Interviewer: The target is C-type lectin 37Db from Drosophila melanogaster.

Target sequence: SPLGNRYNLEIGEKQYYISLAKTNWFEASNHCRQNGGFLLNLESREELELLSPHLHPAYSYWLSINDLGERGVYVSEATGLEAPFLNWSAGEPDNSSGYDRCVELWLSTTSFQMNDLPCYSSVAFICQLN

Starting minibinder sequence: NFIEAYKNKDYKDLEKQFKVLAKVLEKLIKEKAEDEHIEIAFEQLIKVAIKMIGLNAKKAKKYYDQIKEVSKPYPALEEAIKNLEINYDYHKAQ

Predicted starting complex, target first:
């Protein structure tokens, strides 16, 4: 891949670390924390649009967003507050497995969008660095 | 009635997403990307197909058949294909 399997980028004043290594949500969260950051707290459509061209289109990416604390209430693990931006793909969140409590970013028709998925699923991830 | 209209809209949006991801897969195959990247792209298509099957198995049959045929060179996809088959069999019986 021309982007490599692990890379950093800066957009504005925010620093990102992208890993194509597949992990469950908890492992991804731990990895980001061990490197001084958190799973990405996506804050706006503008951020998503600036970030999307830097992502390998075949992969999904874990975000901070989850409803583990209260079903249907999506919070950012990075802040402990309600997710500041949600951009669900068609028909989502659908809780198709009954345990879709974590959120991935995946390619849709025009940009990456959000999908709920079991937290034990194995996908790539994005950290924001402090 | 509202439920049926809602399902039809979602199916159409998922069908568009499927086509976008199919183009990503086709490009990876044409460029002879590593099997790992091609397999991930297939897994994304399978995820979308499963959602489409859940909304309308009859309309989704052509995509189901296409995935099964095109995935044959990639034995690492065996478990993902089994999951796809289970979902299709369940929903076509509904």
């Amino acid at each position: 891949s021309p982007l490599g399997n692990r890379y950093n980028l800066e957009i504005g004043e925010k620093q990102y670390y992208i890993s194509l290594a597949k992990t469950n949500w908890f492992e991804a969260s731990n990895h980001c924390r061990q490197n001084g950051g958190f799973l990405l707290n996506l804050e706006s459509r503008e951020e998503l649009e600036l970030l999307s061209p830097h992502l390998h289109p075949a992969y999904s990416y874990w975000l901070s967003i989850n409803d583990l604390g209260e079903r249907g209430v999506y919070v950012s693990e990075a802040t402990g507050l309600e997710a500041p931006f949600l951009n669900w793909s068609a028909g989502e969140p659908d809780n198709s497995s009954g345990y879709d409590r974590c959120v991935e970013l995946w390619l849709s028709t025009t940009s990456f969008q959000m999908n709920d998925l079991p937290c034990y699923s194995s996908v790539a991830f994005i950290c924001q660095l402090n | 009635n509202f439920i049926e209209a809602y399902k039809n809209k979602d199916y159409k949006d998922l069908e568009k997403q499927f086509k976008v991801l199919a183009k990503v897969l086709e490009k990876l195959i044409k460029e002879k990307a590593e099997d790992e990247h091609i397999e991930i792209a297939f897994e994304q298509l399978i995820k979308v197909a499963i959602k489409m099957i859940g909304l309308n198995a009859k309309k989704a049959k052509k995509y189901y058949d296409q995935i099964k045929e095109v995935s044959k060179p990639y034995p690492a996809l065996e478990e993902a294909i089994k999951n796809l088959e289970i979902n299709y069999d369940y929903h076509k019986a509904q």

The structures and binding effects discussed here are plausible, but they are computed predictions, not measurements.

In the binder's first helix, D10 only grazes target A90 and G91. Does D10→R leave binding intact?

Designer: Yes, and it greatly improves predicted binding. R10 forms salt bridges with target E92 and D94, hydrogen-bonds to the backbone of A90 and rests against G91, although binder Q44 loses its hydrogen bond to target S60. A long, positive side chain probably suits this acidic loop much better than a short, negative one. The change carries forward.

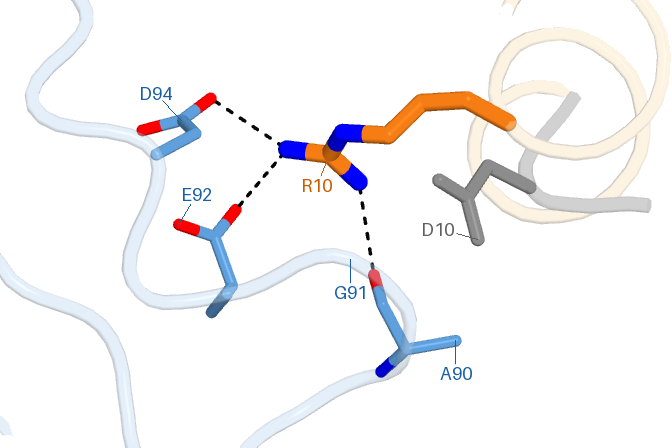
D10→R near target A90, G91, E92 and D94, with the old side chain gray, the new one orange and target residues blue. Throughout, dashed lines are the polar contacts of just the one model drawn; the text follows the consensus of the predictions, so the two can differ.

Interviewer: Binder Q17, also in helix 1, lies against target W106 and S108 and hydrogen-bonds to the backbone of L107. Does Q17→I leave binding unchanged?

Designer: No, predicted binding falls far below that of the best design so far, and no reliable bound arrangement emerges. Isoleucine's side chain cannot make that hydrogen bond, and its branched shape may fit poorly.

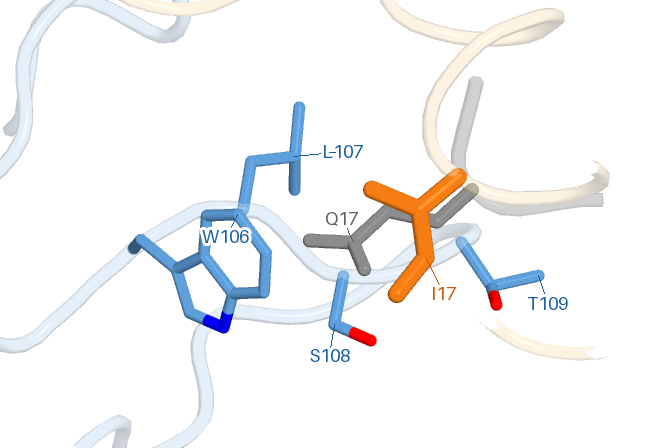
Q17→I beside target W106, L107, S108 and T109.

Interviewer: In helix 2, binder K51 forms salt bridges with target E92 and D94 and leans on W106. Should I expect K51→M to boost binding?

Designer: No, expect a steep decline. The binder's placement becomes uncertain. Methionine offers a long, nonpolar chain but no charge, which suggests that packing alone cannot replace the salt bridges.

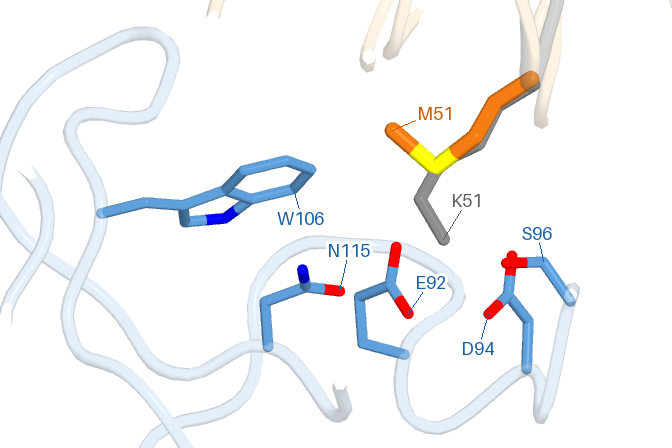
K51→M overlaid on the earlier design's pose, with target E92, D94 and W106.

Interviewer: Back at binder Q17, with its hydrogen bond to the target's L107 backbone, is Q17→R likely to be harmful?

Designer: Yes, likely very harmful, and the prediction settles on no dependable complex. Arginine can donate hydrogen bonds, but its extra length and charge may not suit the space glutamine occupies.

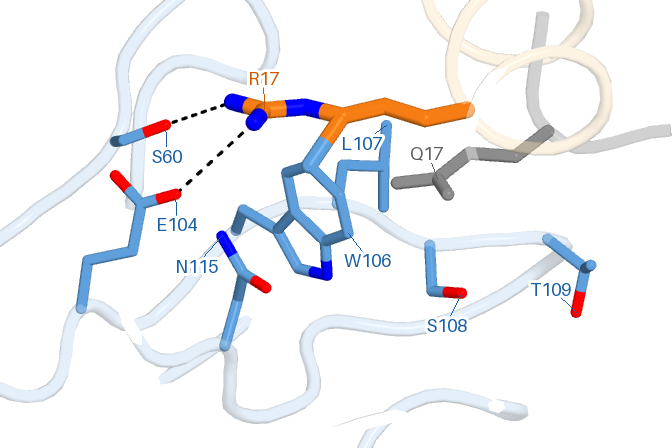
Q17→R with target E104, W106, L107 and S108.

Interviewer: Q17→E keeps nearly the same shape beside target W106, L107 and S108. Before I put it on the order sheet, does it hurt binding?

Designer: Yes, predicted binding suffers badly, with no clear docking position. Glutamate replaces the amide's donor group with a negatively charged oxygen, so it probably cannot maintain the backbone hydrogen bond.

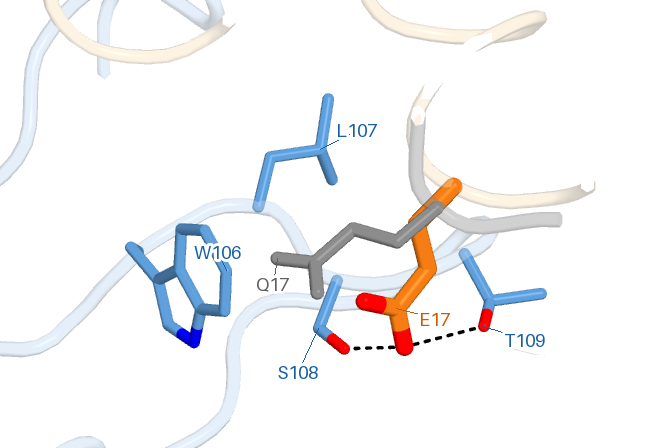
Q17→E beside target W106, L107, S108 and T109.

Interviewer: Binder Q44, in helix 2, now only brushes target A58, Y59, S60 and W106. Does Q44→N leave binding intact?

Designer: Yes, essentially untouched in the prediction. The shorter amide hydrogen-bonds to target S60 and the backbone of A58, yet those contacts bring no clear gain. Q44 stays.

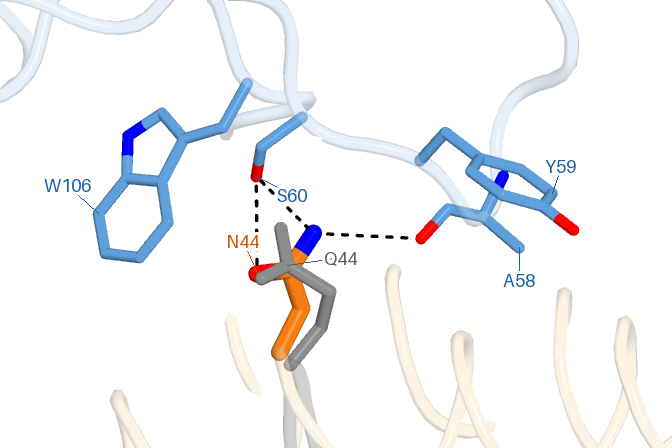
Q44→N near target A58, Y59, S60 and W106.

Interviewer: Binder L28, in helix 1, rests against target H56. Does L28→F leave binding unchanged?

Designer: No, computed binding goes down sharply, and the binder cannot be placed with confidence. Both residues are hydrophobic, so the trouble may be the ring's bulk and rigidity.

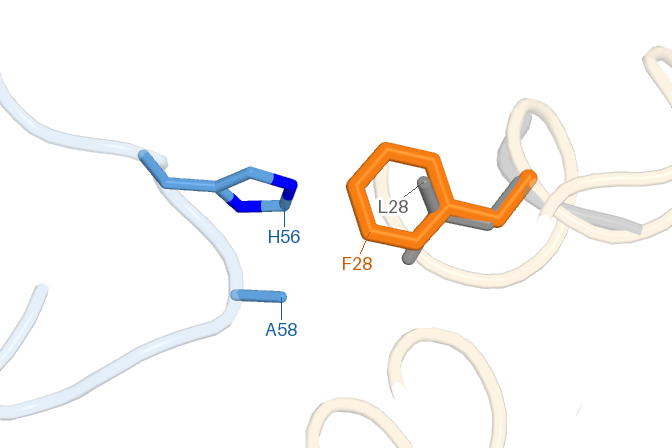
L28→F near target H56 and A58.

Interviewer: Binder D13, in helix 1, sits against target A90. Should I expect D13→G to boost binding?

Designer: No, expect no real change. Glycine gives up that contact and only skims target T109, suggesting that the aspartate contributes little overall. The best design so far keeps D13.

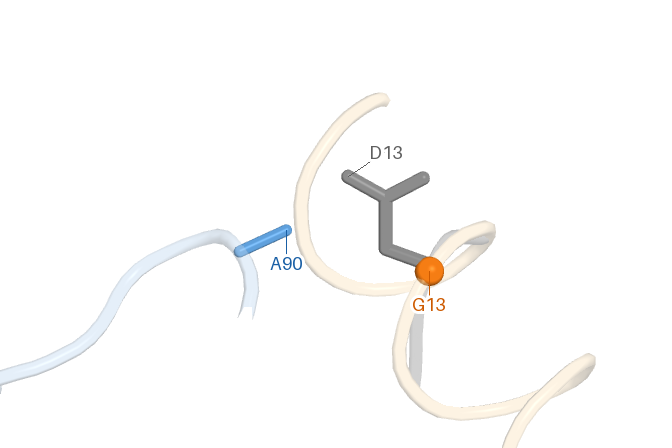
D13→G beside target A90.

Interviewer: Binder V20, in helix 1, nestles against target L107 and T109. Is V20→H likely to be harmful?

Designer: Yes, harmful according to the prediction. Histidine keeps those neighbors and adds a hydrogen bond to the target's T109 backbone, so the contacts don't explain the decline. Perhaps a larger, polar ring is costly to bury beside leucine.

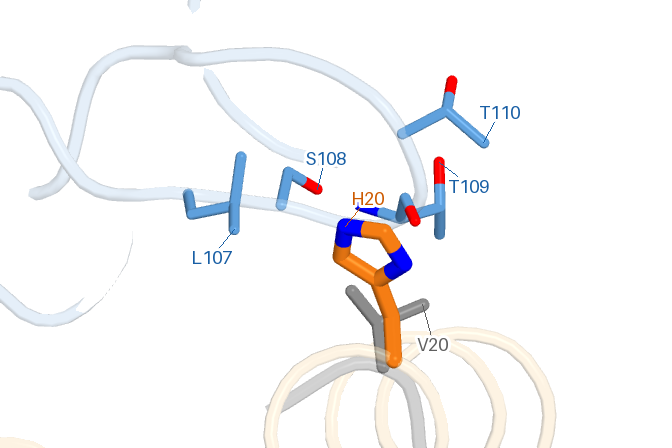
V20→H with target L107, S108, T109 and T110.

Interviewer: A helical turn along, binder V24 touches target P57 and A58. Before I order V24→K, does it hurt binding?

Designer: Yes, modelled binding suffers severely, and no trustworthy complex appears. Proline and alanine offer a small nonpolar surface, probably a poor home for a long, charged side chain.

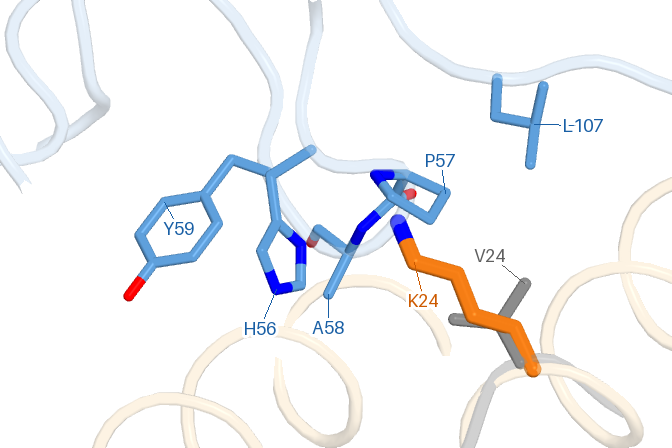
V24→K overlaid on the earlier design's pose, with target P57, A58 and L107.

Interviewer: Binder F42, in helix 2, has no consistent contact with the target. Does F42→I leave binding intact?

Designer: Yes, and it improves predicted binding. I42 makes no lasting target contact either, but binder Q44 regains its hydrogen bond to target S60. Direct contacts don't explain the gain, which might reflect altered packing within the binder. This variant, with R10 and I42, becomes the best design so far.

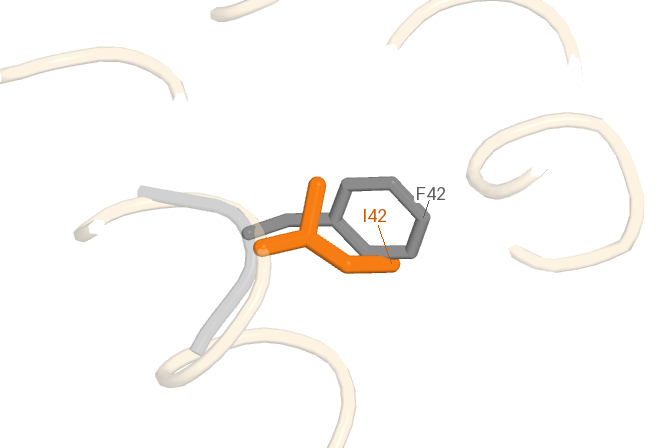
F42→I, with no target residue close enough to be drawn.

Interviewer: Binder N8, in helix 1, also lacks a regular partner on the target. Does N8→K leave binding unchanged?

Designer: Yes, essentially unchanged in the prediction. Lysine finds no stable partner either, so the added charge presumably has little to act on. N8 stays.

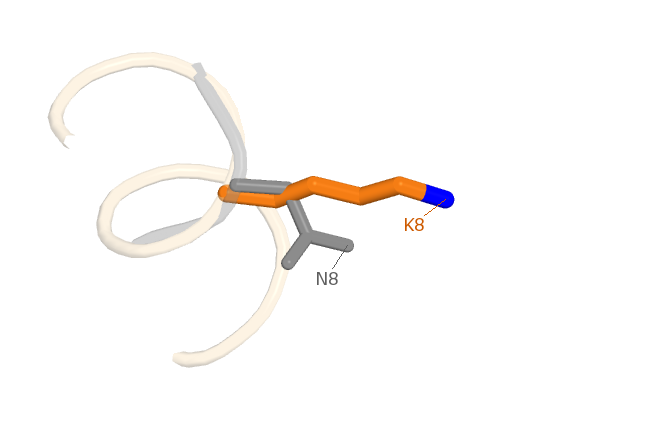
N8→K, with no target residue near enough to show.

Interviewer: K51→E reverses the binder's charge where it meets target E92, D94 and W106. Should I expect a boost?

Designer: No, expect a large decline, with no convincing bound position. Glutamate cannot make those salt bridges and probably repels the acidic loop.

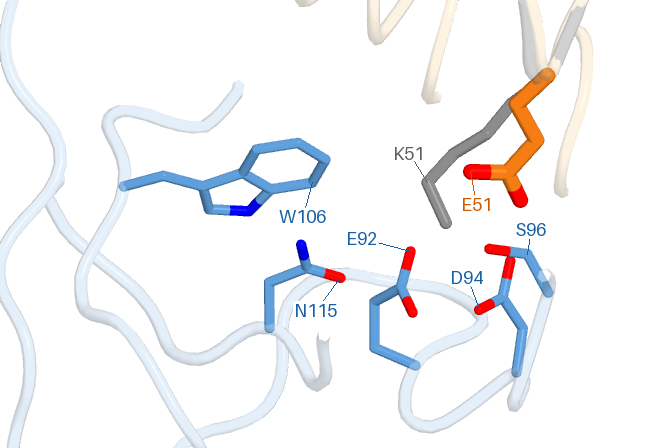
K51→E overlaid on the earlier design's pose, with target E92, D94 and W106.

Interviewer: K51→A trims that same side chain to a methyl group. Is it likely to be harmful?

Designer: Yes, likely very harmful. Alanine holds no sustained contact with the target. Together with the methionine and glutamate variants, this suggests that the position needs a positive charge that reaches target E92 and D94.

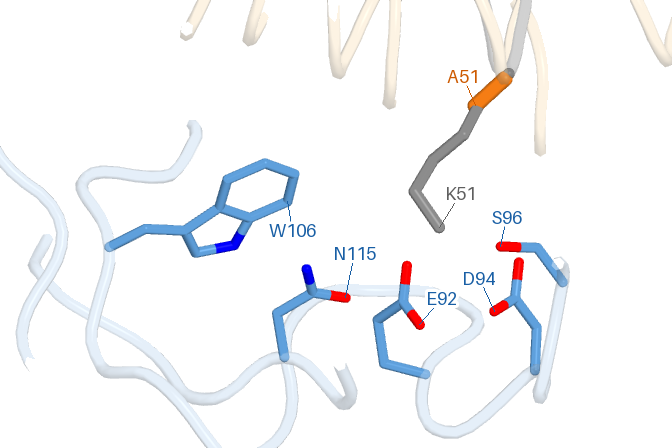
K51→A with target E92, D94, S96 and W106.

Interviewer: Binder K47, in helix 2, forms a salt bridge with target E104 and lies along W106. Before K47→L goes on the order sheet, does it hurt binding?

Designer: Yes, predicted binding suffers heavily, and the docking is left unresolved. Leucine could in principle cover tryptophan, but it cannot pair with glutamate, which is probably the important loss.

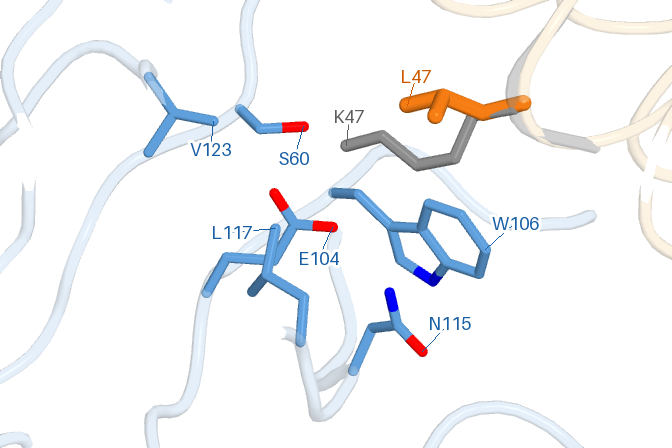
K47→L overlaid on the earlier design's pose, with target S60, E104 and W106.

Interviewer: Binder I40, in helix 2, presses against target K22, A58 and Y59. Does I40→S leave binding intact?

Designer: Yes, and computed binding improves. Serine still touches target Y59 and now hydrogen-bonds to K22 and the backbone of A58. A small hydroxyl seems to suit this spot because it satisfies polar groups that isoleucine could only cover. S40 joins R10 and I42 in the best design so far.

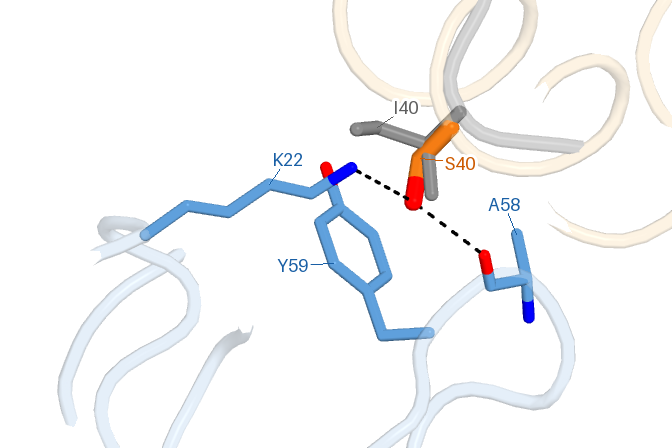
I40→S beside target K22, A58 and Y59.

Interviewer: Binder Q17 now fits against target W106, L107 and S108, still bonded to the L107 backbone. Does Q17→F leave binding unchanged?

Designer: No, predicted binding goes down. The ring contacts target S89, A90, W106, S108 and T109, but the backbone hydrogen bond is gone. Binder L21 also loses touch with target L107, while binder E36 gains a hydrogen bond to target N5. The new contacts apparently fail to make up for the lost fit around L107.

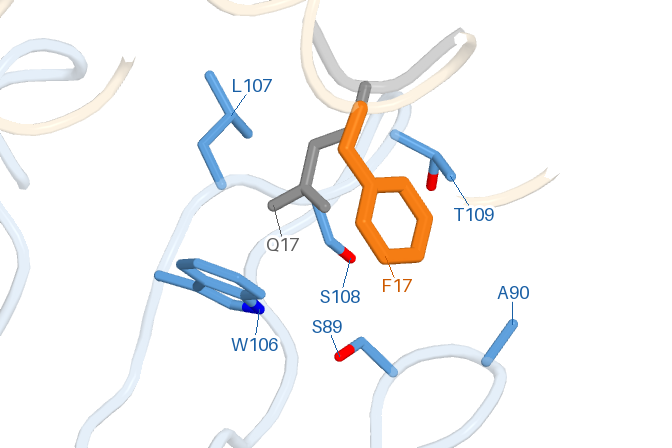
Q17→F with target S89, A90, W106, L107, S108 and T109.

Interviewer: Q17→W puts a larger ring, with a hydrogen-bond donor, at that same site beside target L107. Should I expect a boost?

Designer: No, expect a sharp decline. Tryptophan keeps the bond to the target's L107 backbone and touches S89, E92, W106, S108 and T109, while binder K51 loses a hydrogen bond to target S96. The backbone bond alone therefore seems insufficient. Glutamine's size and neutral amide probably matter together.

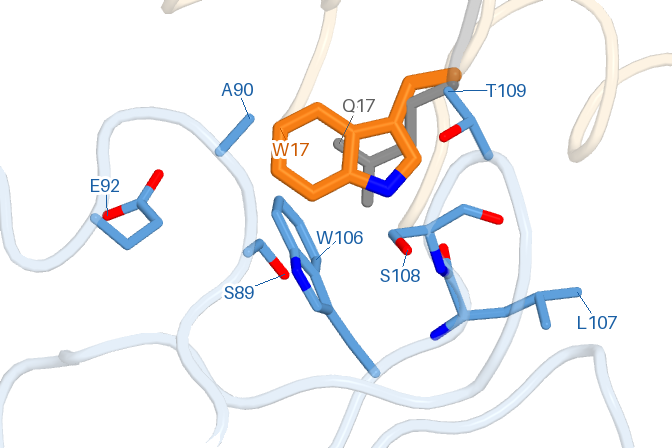
Q17→W with target S89, E92, W106, L107, S108 and T109.

Interviewer: Binder K47 now hydrogen-bonds to target S60, besides pairing with E104 and resting on W106. Is K47→R likely to be harmful?

Designer: No, likely neutral. Arginine preserves all those interactions. Elsewhere, binder S40 gains packing against target A58, and binder Q44 loses its bond to target S60. Set beside the leucine variant, this suggests that either long, positive side chain will serve. K47 stays.

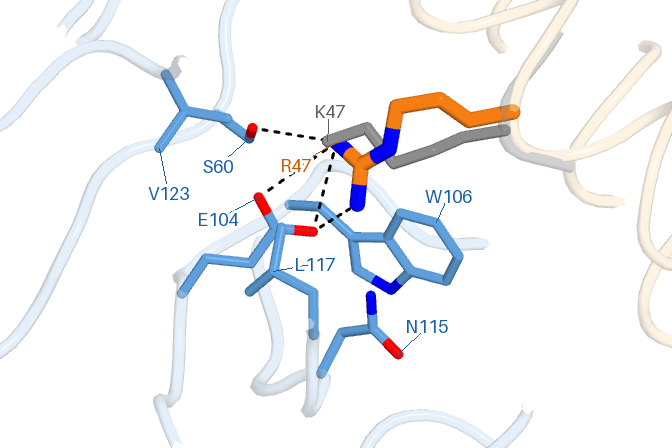
K47→R with target S60, E104 and W106.

Interviewer: Which design comes out best overall?

Designer: The variant with D10→R + F42→I + I40→S. Its predicted binding is far better than the starting design's, and its interface is modelled with confidence.

Final sequence: NFIEAYKNKRYKDLEKQFKVLAKVLEKLIKEKAEDEHIESAIEQLIKVAIKMIGLNAKKAKKYYDQIKEVSKPYPALEEAIKNLEINYDYHKAQ

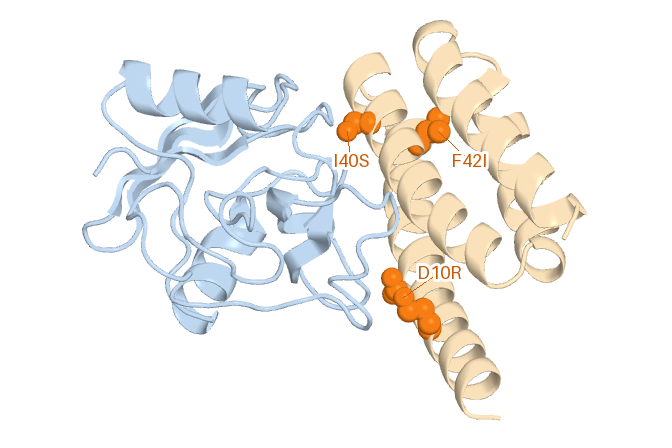
The whole final complex, with the target pale blue, the binder pale orange and the side chains changed by D10→R + F42→I + I40→S as orange spheres.

Interviewer: What does this target want from a binder?

Designer: The predictions favor long, positive side chains facing its acidic residues: binder R10 and K51 at target E92 and D94, and lysine or arginine at binder position 47 for target E104. Target W106 is covered by binder Q17, K47, V48 and K51. At binder position 17, they favor glutamine, bonded to the target's L107 backbone, over every replacement tried.

Along helix 1, they favor modest aliphatic side chains: binder V20 against target L107 and T109, V24 against target P57 and A58, and L28 against target H56. In helix 2, they prefer a small, polar serine at position 40 for target K22 and A58, and isoleucine at 42, whose benefit appears indirect. Binder positions 8, 13 and 44 tolerate the changes tried without gaining from them.

The predictions argue against removing the positive charge at binder position 47 or 51, replacing Q17, or putting bulkier or charged side chains at 20, 24 and 28. An added hydrogen bond is not enough by itself, since it seems to help only where the side chain also fits.